# Side-chain chemistry at a mixed hydrophobic and charged site on a DUF5615 domain

## The chemical problem

The target was a bacterial DUF5615 domain-containing protein. Its chosen site set greasy and charged groups side by side. One helix presented Phe62 among Lys55, Asp56, Glu59 and Arg63, while neighboring strands offered Leu73, Phe103, Val105, Ile113 and Tyr115 among several arginines. A binder had to cover the hydrophobic surface without stranding charges or crowding like ones together.

The starting binder was a 68-residue minibinder that met this site mainly through its helices 1 and 3. Every structure here was modelled, and every verdict on binding was a prediction drawn from the computed interface, not a measurement.

Target sequence: MNFLADENIDRQIVETLRDQGNNVIYIPEINPGINDEKVLEIAKENKAILITSDKDFGELVFRRKLISTGVILIRLHGYSTKRKQIIISDFLSNHSSEIENSFSVITKDNIRIRYRID

Starting binder sequence: PPPLTVEEALDRFMDLLYEGTEESLLEARALYREVMRRKNSPSVREQFQIAARIRLDSPAQRARILGN

Here is the predicted structure of the unmutated complex.
């Protein structure tokens, strides 16, 4: 699966995804500090699911329907990186068939997935 | 005046959540309840559920807005 991880995603999470056999484009590795529009262009060009923990960026993408490949918004601030890795690994193991073309939000209390309707 | 479409209501709902005052959150709840009376489908409900989770961290606050 192809992912694009925004700069606000822990590198250790990116490495966990790669160890599971996924292709992950990690923004700090190619051009740190690029703007949101360029991030979206890269995700589209690579047919990658966007992973971000920035709620303002997630809201923009959700409201304006800016990406069709899929979005995973991580709302786990305050958890350790190890705890986040466990939660995210479990999510991908259980929902891998549901995250393409969908908007997913991972919170401390539950996981919500909305299939794209259009 | 005609009622807001689901898309218009969701957009307004997210503006109210972003503002985040007690008054704006009560208005967001009222808006959600009005939409659910007219357009209660799984798809519409999920859009508002996601919108609340994007902005609101507290499960209790989300439940207060969404009426669960």

## The hydrophobic seam under helices 1 and 3

Step 1 paired Leu10→His on binder helix 1 with Ile54→Thr on helix 3. Leu10 had packed against the target's Phe62; Ile54 had covered Glu59, Phe62, Leu73 and Phe103, with a backbone hydrogen bond to Arg75. The predicted effect of the pair on binding was strongly detrimental, so the starting design remained the current lead. The model gave no reliable placement for the new residues. Both edits put polar groups where greasy ones had met Phe62, which probably hurt.

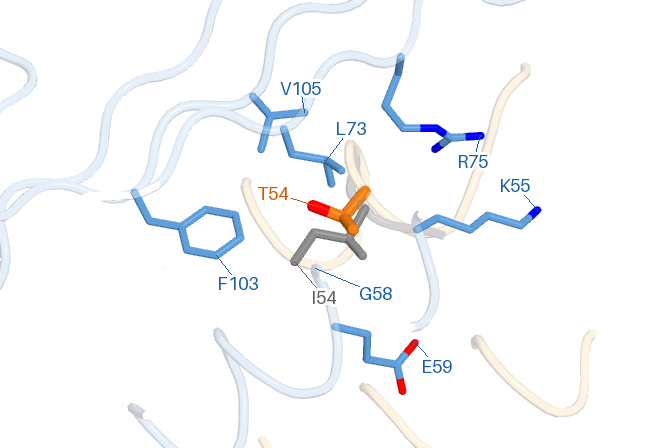
Ile54→Thr, laid onto the earlier design's pose, with the old side chain in gray, the new one in orange and target residues including Glu59, Leu73 and Phe103 in blue. In every panel, a dashed line is a polar contact in that particular model; the text goes by what most predictions agree on, which may be fewer bonds.

Step 2 combined Ile50→Ala on helix 3 with Asp57→Arg in the loop that follows. Ile50 had packed on the target's Phe62, Phe103, Val105, Arg112 and Arg114, and Asp57 had formed a salt bridge with Arg75 and a hydrogen bond to His77. With both edits, the overall complex was predicted to be much more loosely bound, and the lead was unchanged. No trustworthy pose emerged. A likely factor was charge: Arg57 would have faced the target's Arg75 with a like charge instead of an opposite one.

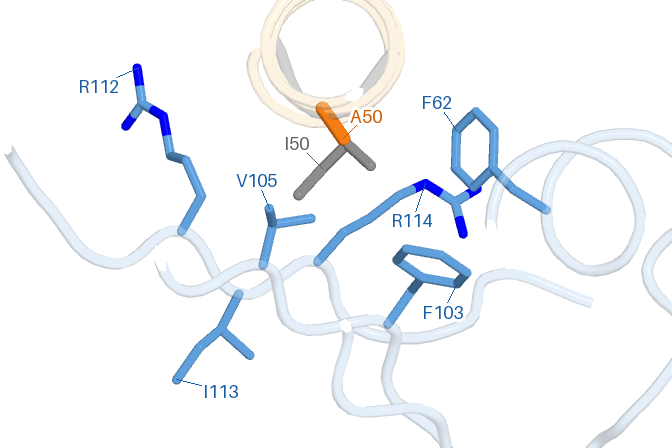
Ile50→Ala, laid onto the earlier design's pose, near target residues Phe62, Phe103, Val105 and Arg114.

Step 3 joined Arg53→Gln and Ile54→Val, both on helix 3. Arg53 had packed on the target's Val105, Thr107 and Arg112 and hydrogen-bonded to Asn110, while Ile54 had the contacts described above. Here is what the pair was predicted to do to this binder: it lowered affinity, and the lead stood. Gln53 kept its packing and added hydrogen bonds to Thr107 and Arg112, yet Val54 no longer packed on Phe62. The smaller side chain at 54 may have contributed, though the contacts do not settle which edit mattered more.

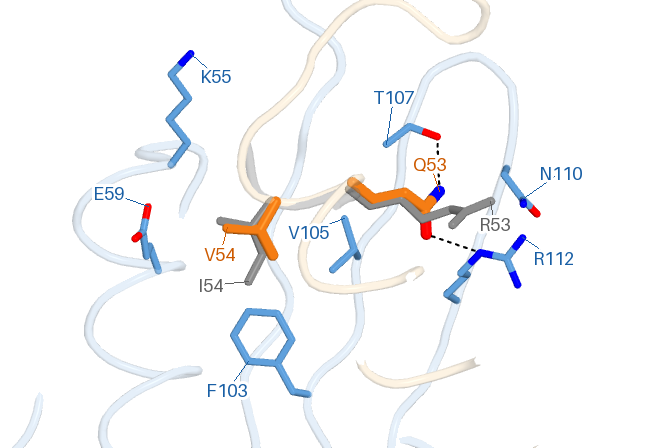
Arg53→Gln and Ile54→Val near target residues Glu59, Phe103, Val105, Thr107 and Arg112.

## The strand edge and the charged helix

Step 4 brought Ser43→Arg together with Ile50→Val, again on helix 3. Ser43 had made no steady contact with the target, whereas Ile50 had packed on the hydrophobic strands and the arginines beside them. The effect of the two edits on binding was predicted to be favorable, and the double variant became the current lead. Arg43 packed on the target's Tyr115, hydrogen-bonded to it, and formed another hydrogen bond to the backbone of Arg116. Val50 packed on Phe62, Phe103 and Tyr115. The longer, polar Arg43 probably helped by reaching a strand edge that serine had left unused, but the edits were not separated.

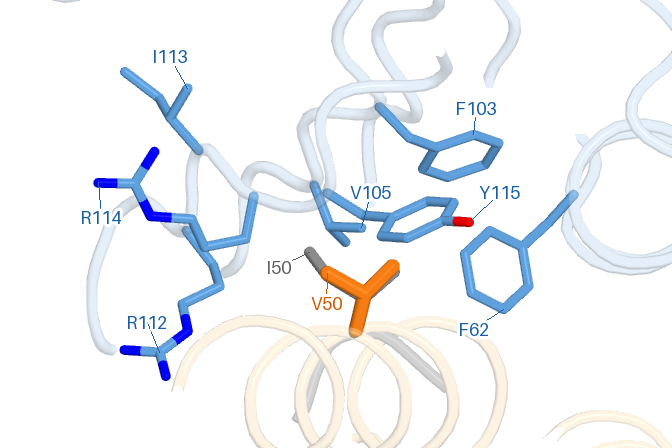
Ile50→Val near target residues Phe62, Phe103, Val105, Arg114 and Tyr115.

Step 5 tested Met14→Phe on helix 1 with Arg55→Ile on helix 3. Met14 had packed on the target's Glu59, Phe62 and Arg63; Arg55 had formed salt bridges with Asp56 and Glu59 while lying along Lys55. With these edits, the complex was predicted to be far more loosely bound, so the step 4 design stayed in place. Phe14 preserved the methionine's contacts, although Leu10 lost its packing on Phe62. Ile55 only grazed the target, and its lack of charge probably cost the pairing with Asp56 and Glu59.

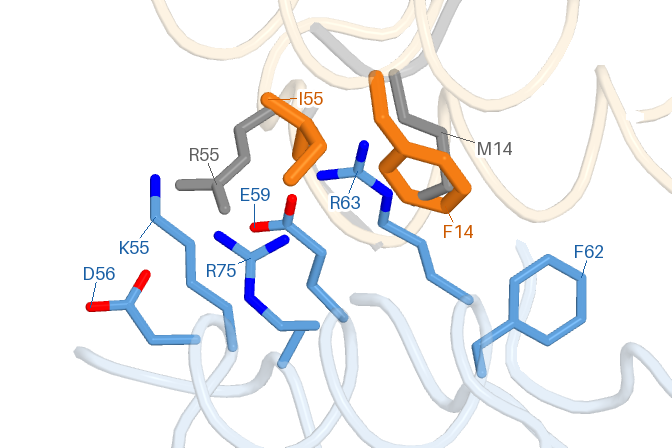
Met14→Phe and Arg55→Ile near target residues Lys55, Asp56, Glu59, Phe62 and Arg63.

Step 6 set Met14→Leu beside Glu46→Lys. Met14 had the same three target contacts as before, and Glu46, on helix 3, had only brushed Arg114. Here is what the pair was predicted to do: it lowered affinity severely, leaving the lead unchanged. The new residues could not be placed with confidence. Lys46 would have brought a positive charge toward the target's Arg114, a plausible source of trouble, though the share due to Leu14 is unknown.

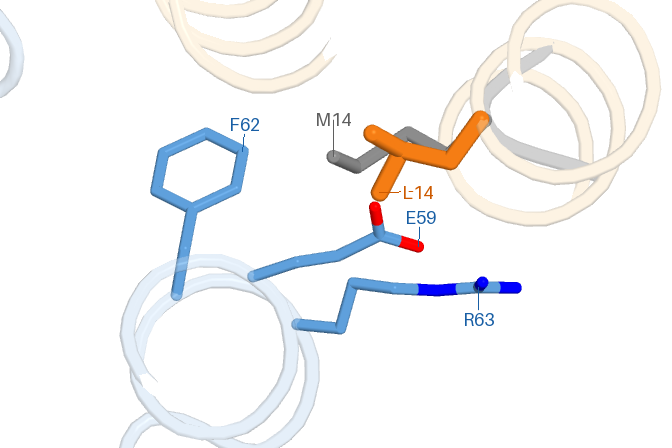
Met14→Leu, laid onto the earlier design's pose, near target residues Glu59, Phe62 and Arg63.

Step 7 coupled Asp15→Glu on helix 1 with Ala51→Lys on helix 3. Asp15 had formed a salt bridge with the target's Arg63, and Ala51 had lightly touched Phe62. The predicted effect on binding was heavily detrimental, and the lead was kept. The model offered no dependable view of the altered contacts. Glu15 retained the negative charge, so the long, charged Lys51 near greasy Phe62 is the easier suspect, but the pair leaves this open.

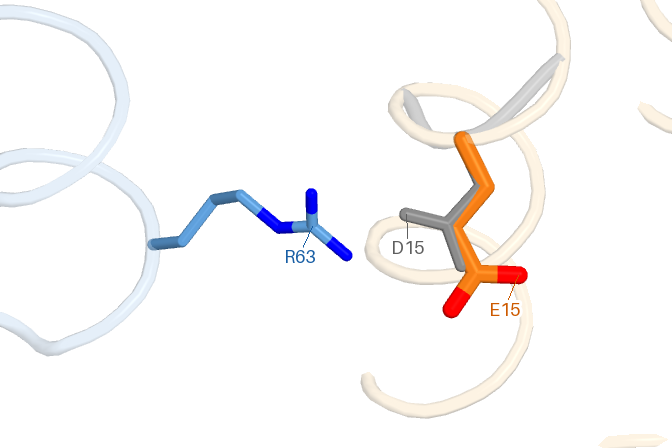
Asp15→Glu, laid onto the earlier design's pose, near the target's Arg63.

Step 8 placed Leu10→Trp with Glu46→Ile. Leu10 had packed on the target's Phe62, and Glu46 had made slight contact with Arg114. With both edits, the complex was predicted to be much less tightly bound, and the lead did not change. Again the pose was too uncertain to interpret. Tryptophan is far bulkier than leucine and may not have fitted beside Phe62, while Ile46 gave up a negative charge near Arg114.

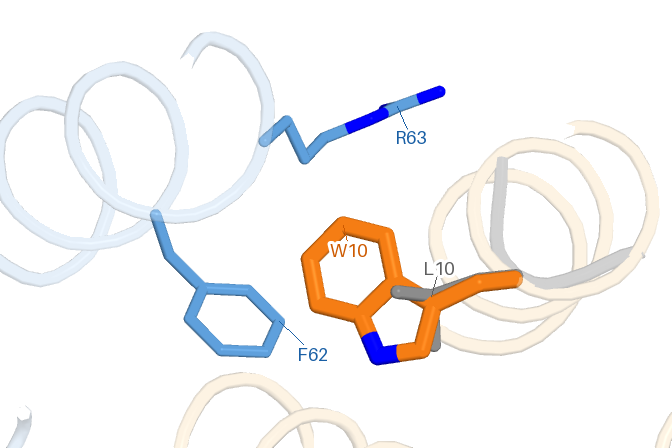
Leu10→Trp, laid onto the earlier design's pose, near target residues Phe62 and Arg63.

Step 9 reversed one earlier change, Arg43→Ser, and added Glu46→Tyr. Arg43 had packed on and hydrogen-bonded to the target's Tyr115 and had also bonded to the backbone of Arg116; Glu46 had contributed little. Here is what this was predicted to do to the binder: it lowered affinity, and Arg43 stayed in the lead. Ser43 scarcely met Tyr115, although Tyr46 now packed there. The short serine probably could not replace the arginine's contacts, and the new aromatic packing did not make up the difference.

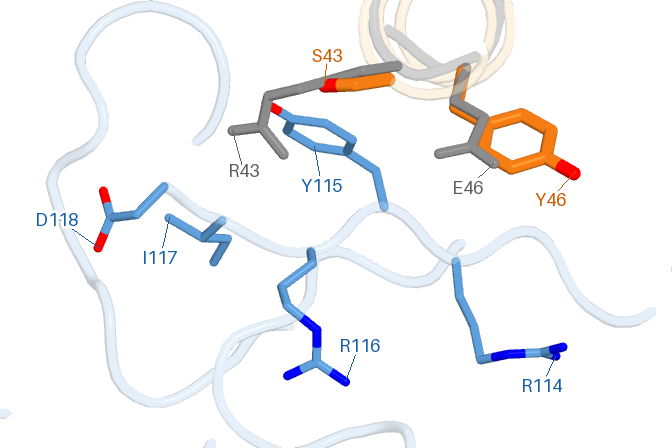
Arg43→Ser and Glu46→Tyr near target residues Arg114, Tyr115 and Arg116.

## Between Val105 and the strand edge

Step 10 united Gln49→Glu and Arg53→Ala on helix 3. In the lead, Gln49 had no steady target contact, while Arg53 had packed on the target's Val105, formed a salt bridge with Asp109 and made a backbone hydrogen bond to Arg75. The effect of the pair on binding was predicted to be favorable, and this design became the current lead. Ala53 packed on Val105 and Ile113, and Glu49 lightly touched Ile113. The gain came despite the lost salt bridge and backbone bonds to Arg75. Small, nonpolar alanine may have suited this greasy patch better, but the contacts explain the result only partly.

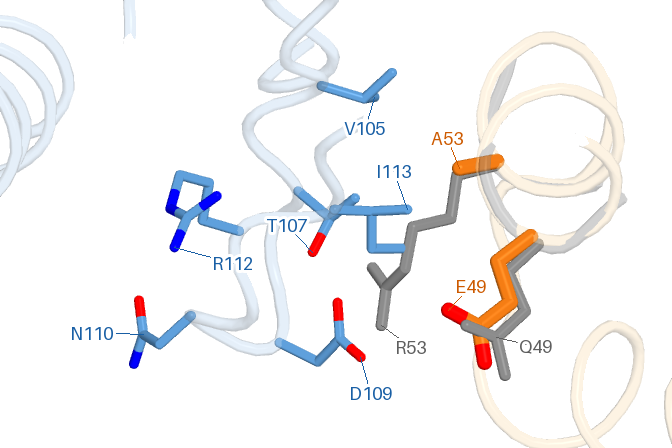
Gln49→Glu and Arg53→Ala near target residues Val105, Asp109, Arg112 and Ile113.

Step 11 matched Glu46→Gln with Arg55→Ile. Glu46 had made faint contact with the target's Arg114 and Tyr115, and Arg55 had held its salt bridges to Asp56 and Glu59. With these edits, the complex was predicted to be more loosely bound, so the step 10 design was retained. Gln46 touched the target as faintly as before. Ile55 kept only a backbone hydrogen bond to Lys55, and new backbone bonds from Ala53 and Ile54 to Arg75 did not compensate. Loss of the charge pairing at 55 was the likeliest reason.

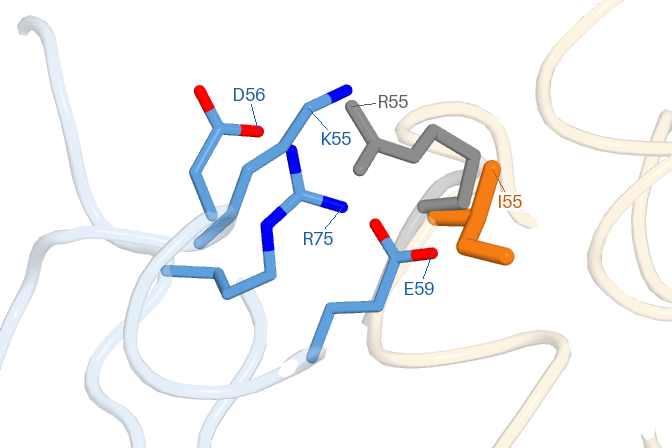
Arg55→Ile near target residues Lys55, Asp56, Glu59 and Arg75.

Step 12 put Met14→Phe with Glu34→Asp on helix 2. Met14 had packed on the target's Glu59, Phe62 and Arg63, while Glu34 had no steady contact. Here is what the pair was predicted to do: it left affinity essentially unchanged, and the lead was not replaced. Phe14 covered the same three residues, while Asp34 remained clear of the target. Both side chains at 14 are large and hydrophobic, which may explain the near-equivalence.

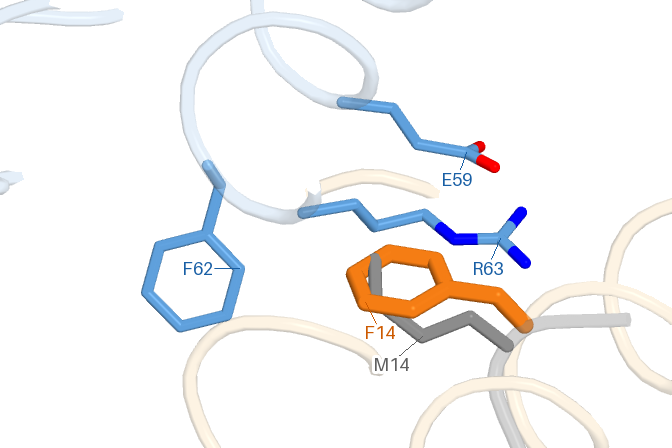
Met14→Phe, in the variant also carrying Glu34→Asp, near target residues Glu59, Phe62 and Arg63.

Step 13 linked Arg43→Gln with Ala53→Val. Arg43 had engaged the target's Tyr115 and the backbone of Arg116, and Ala53 had packed on Val105 and Ile113. The predicted effect on binding was detrimental, so both original residues stayed in the lead. Gln43 made no steady contact, and Val53 packed on Val105 but not Ile113. The shorter, uncharged glutamine probably could not do the arginine's work, though Val53 may share the blame.

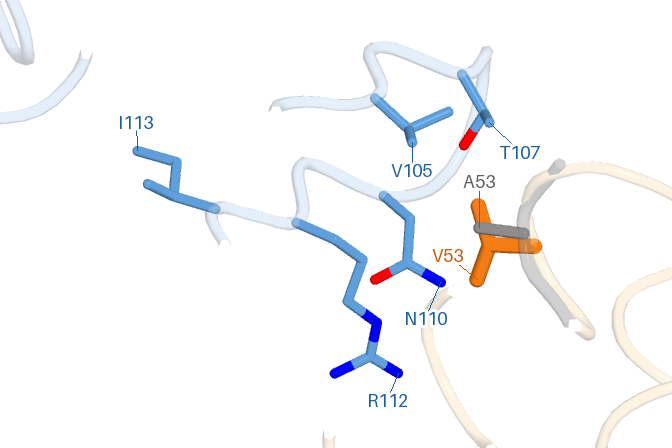
Ala53→Val near target residues Val105, Thr107, Arg112 and Ile113.

## Along the Glu59 to Arg63 helix

Step 14 combined Met14→Phe with Leu31→Val on helix 2. Met14 had its usual place over the target's Glu59, Phe62 and Arg63, and Leu31 had no steady contact. With these edits, the complex was predicted to be just as tightly bound, and the lead was kept. Phe14 held the same surface. Leu10 lost its packing on Phe62, while Ala53 and Ile54 gained backbone hydrogen bonds to Arg75; these changes may have offset one another.

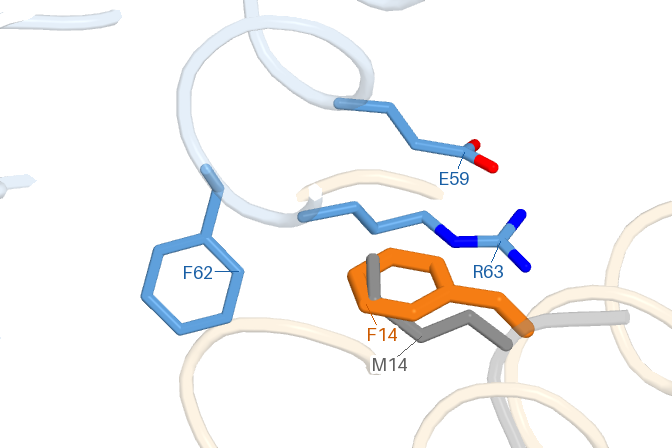
Met14→Phe, in the variant also carrying Leu31→Val, near target residues Glu59, Phe62 and Arg63.

Step 15 paired Met14→Phe with Glu46→Gln. Met14 had packed as described, and Glu46 had only skimmed the target's Arg114 and Tyr115. Here is what the two were predicted to do: they kept affinity about the same, and the lead remained. Phe14 again matched methionine's contacts. Gln46 packed on Tyr115 and hydrogen-bonded to the backbone of Arg114, but Leu10 and Val50 each lost some packing, which may have canceled the gain.

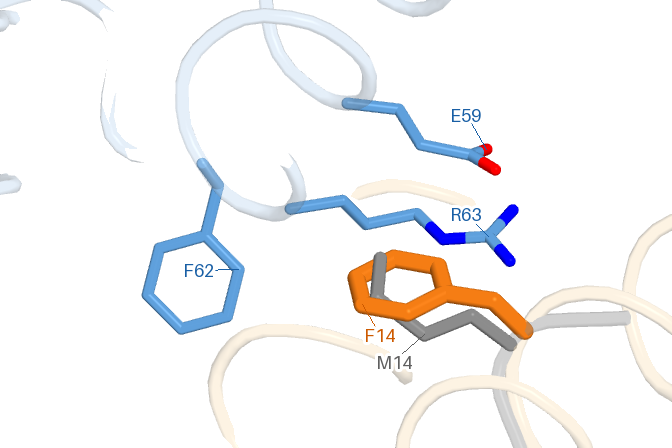
Met14→Phe, in the variant also carrying Glu46→Gln, near target residues Glu59, Phe62 and Arg63.

Step 16 joined Tyr18→Lys on helix 1 with Ala53→Glu on helix 3. Tyr18 had just reached the target's Asp56, and Ala53 had packed on Val105 and Ile113. The predicted effect on binding was severely detrimental, and the lead was unchanged. Lys18 made only light contact with Asp56 and Glu59. Glu53 formed a salt bridge with Arg112 but no longer packed on Ile113; placing a charge against this greasy patch probably cost more than the new pairing returned.

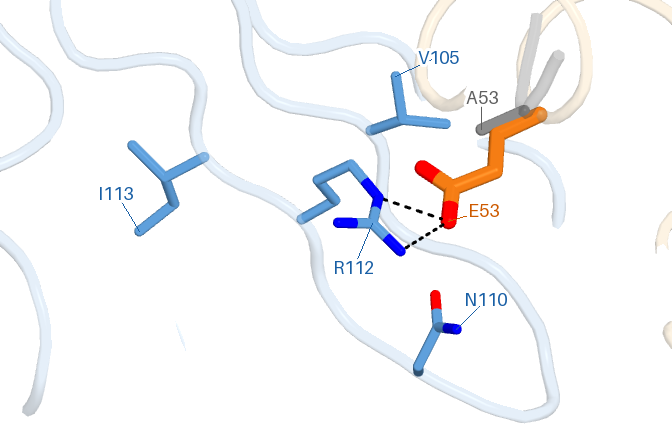
Ala53→Glu near target residues Val105, Asn110, Arg112 and Ile113.

Step 17 coupled Met14→Phe with Tyr18→Lys. Met14 had packed on the target's Glu59, Phe62 and Arg63, and Tyr18 had barely met Asp56. With both edits, the complex was predicted to be about as tightly bound, so the lead was not replaced. Phe14 kept the methionine's contacts. Lys18 formed a salt bridge with Glu59 but also sat near the like-charged Arg63, so attraction and repulsion may have roughly balanced.

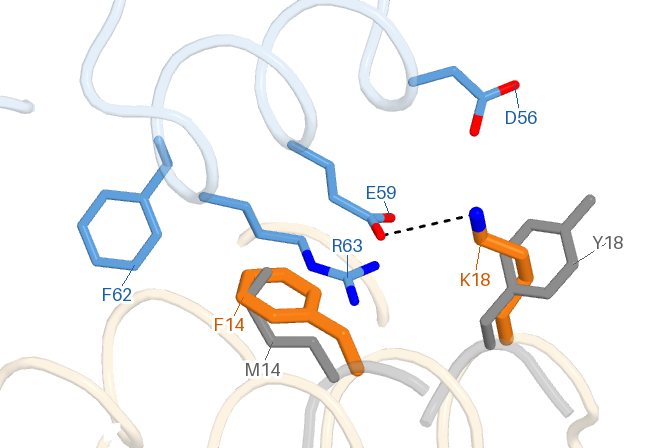
Met14→Phe and Tyr18→Lys near target residues Asp56, Glu59, Phe62 and Arg63.

## The resulting design

The best design overall was the one from step 10, carrying Ser43→Arg, Gln49→Glu, Ile50→Val and Arg53→Ala. It was predicted to bind far better than the starting binder.

Final binder sequence: PPPLTVEEALDRFMDLLYEGTEESLLEARALYREVMRRKNSPRVREQFEVAAAIRLDSPAQRARILGN

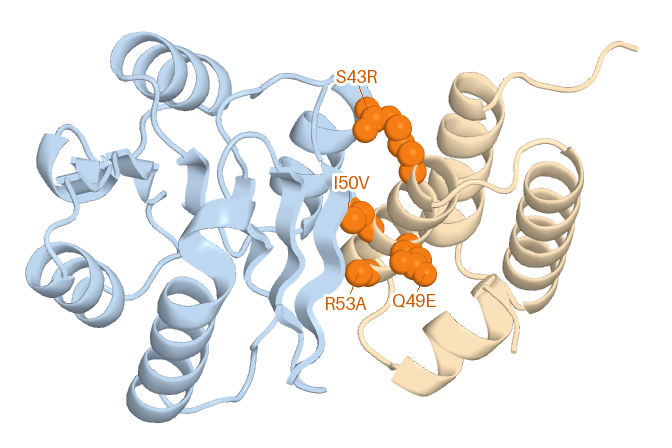
The whole final complex, with the target in pale blue, the binder in pale orange and the side chains that differ from the start as orange spheres.

## What this target wants from a binder

The predictions favored a hydrophobic core flanked by matched charges. Binder positions 10, 14, 50 and 54 carried the greasy contact around the target's Phe62 and Phe103. Leucine at 10 and isoleucine at 54 were the best residues tried there, and every replacement fell in a losing pair. Position 14 accepted phenylalanine in four neutral pairs; its one loss with phenylalanine came alongside Arg55→Ile. Valine served well at 50.

Position 53 favored small, nonpolar alanine against Val105 and Ile113. Glutamine, valine and glutamate there all appeared in losing pairs. At 43, arginine was favored for reaching Tyr115 and the backbone of Arg116, and neither serine nor glutamine took its place.

Among the charges, Arg55 deserved keeping opposite Asp56 and Glu59, since both pairs that removed it lost. Asp11 and Asp15 faced Arg63, and Asp57 faced Arg75, so negative groups looked suitable there. The predictions advised against polar groups over Phe62 and against added positive charge near Arg75 or Arg114. Because every step changed two residues, these remain lessons about likely contributions, not isolated effects.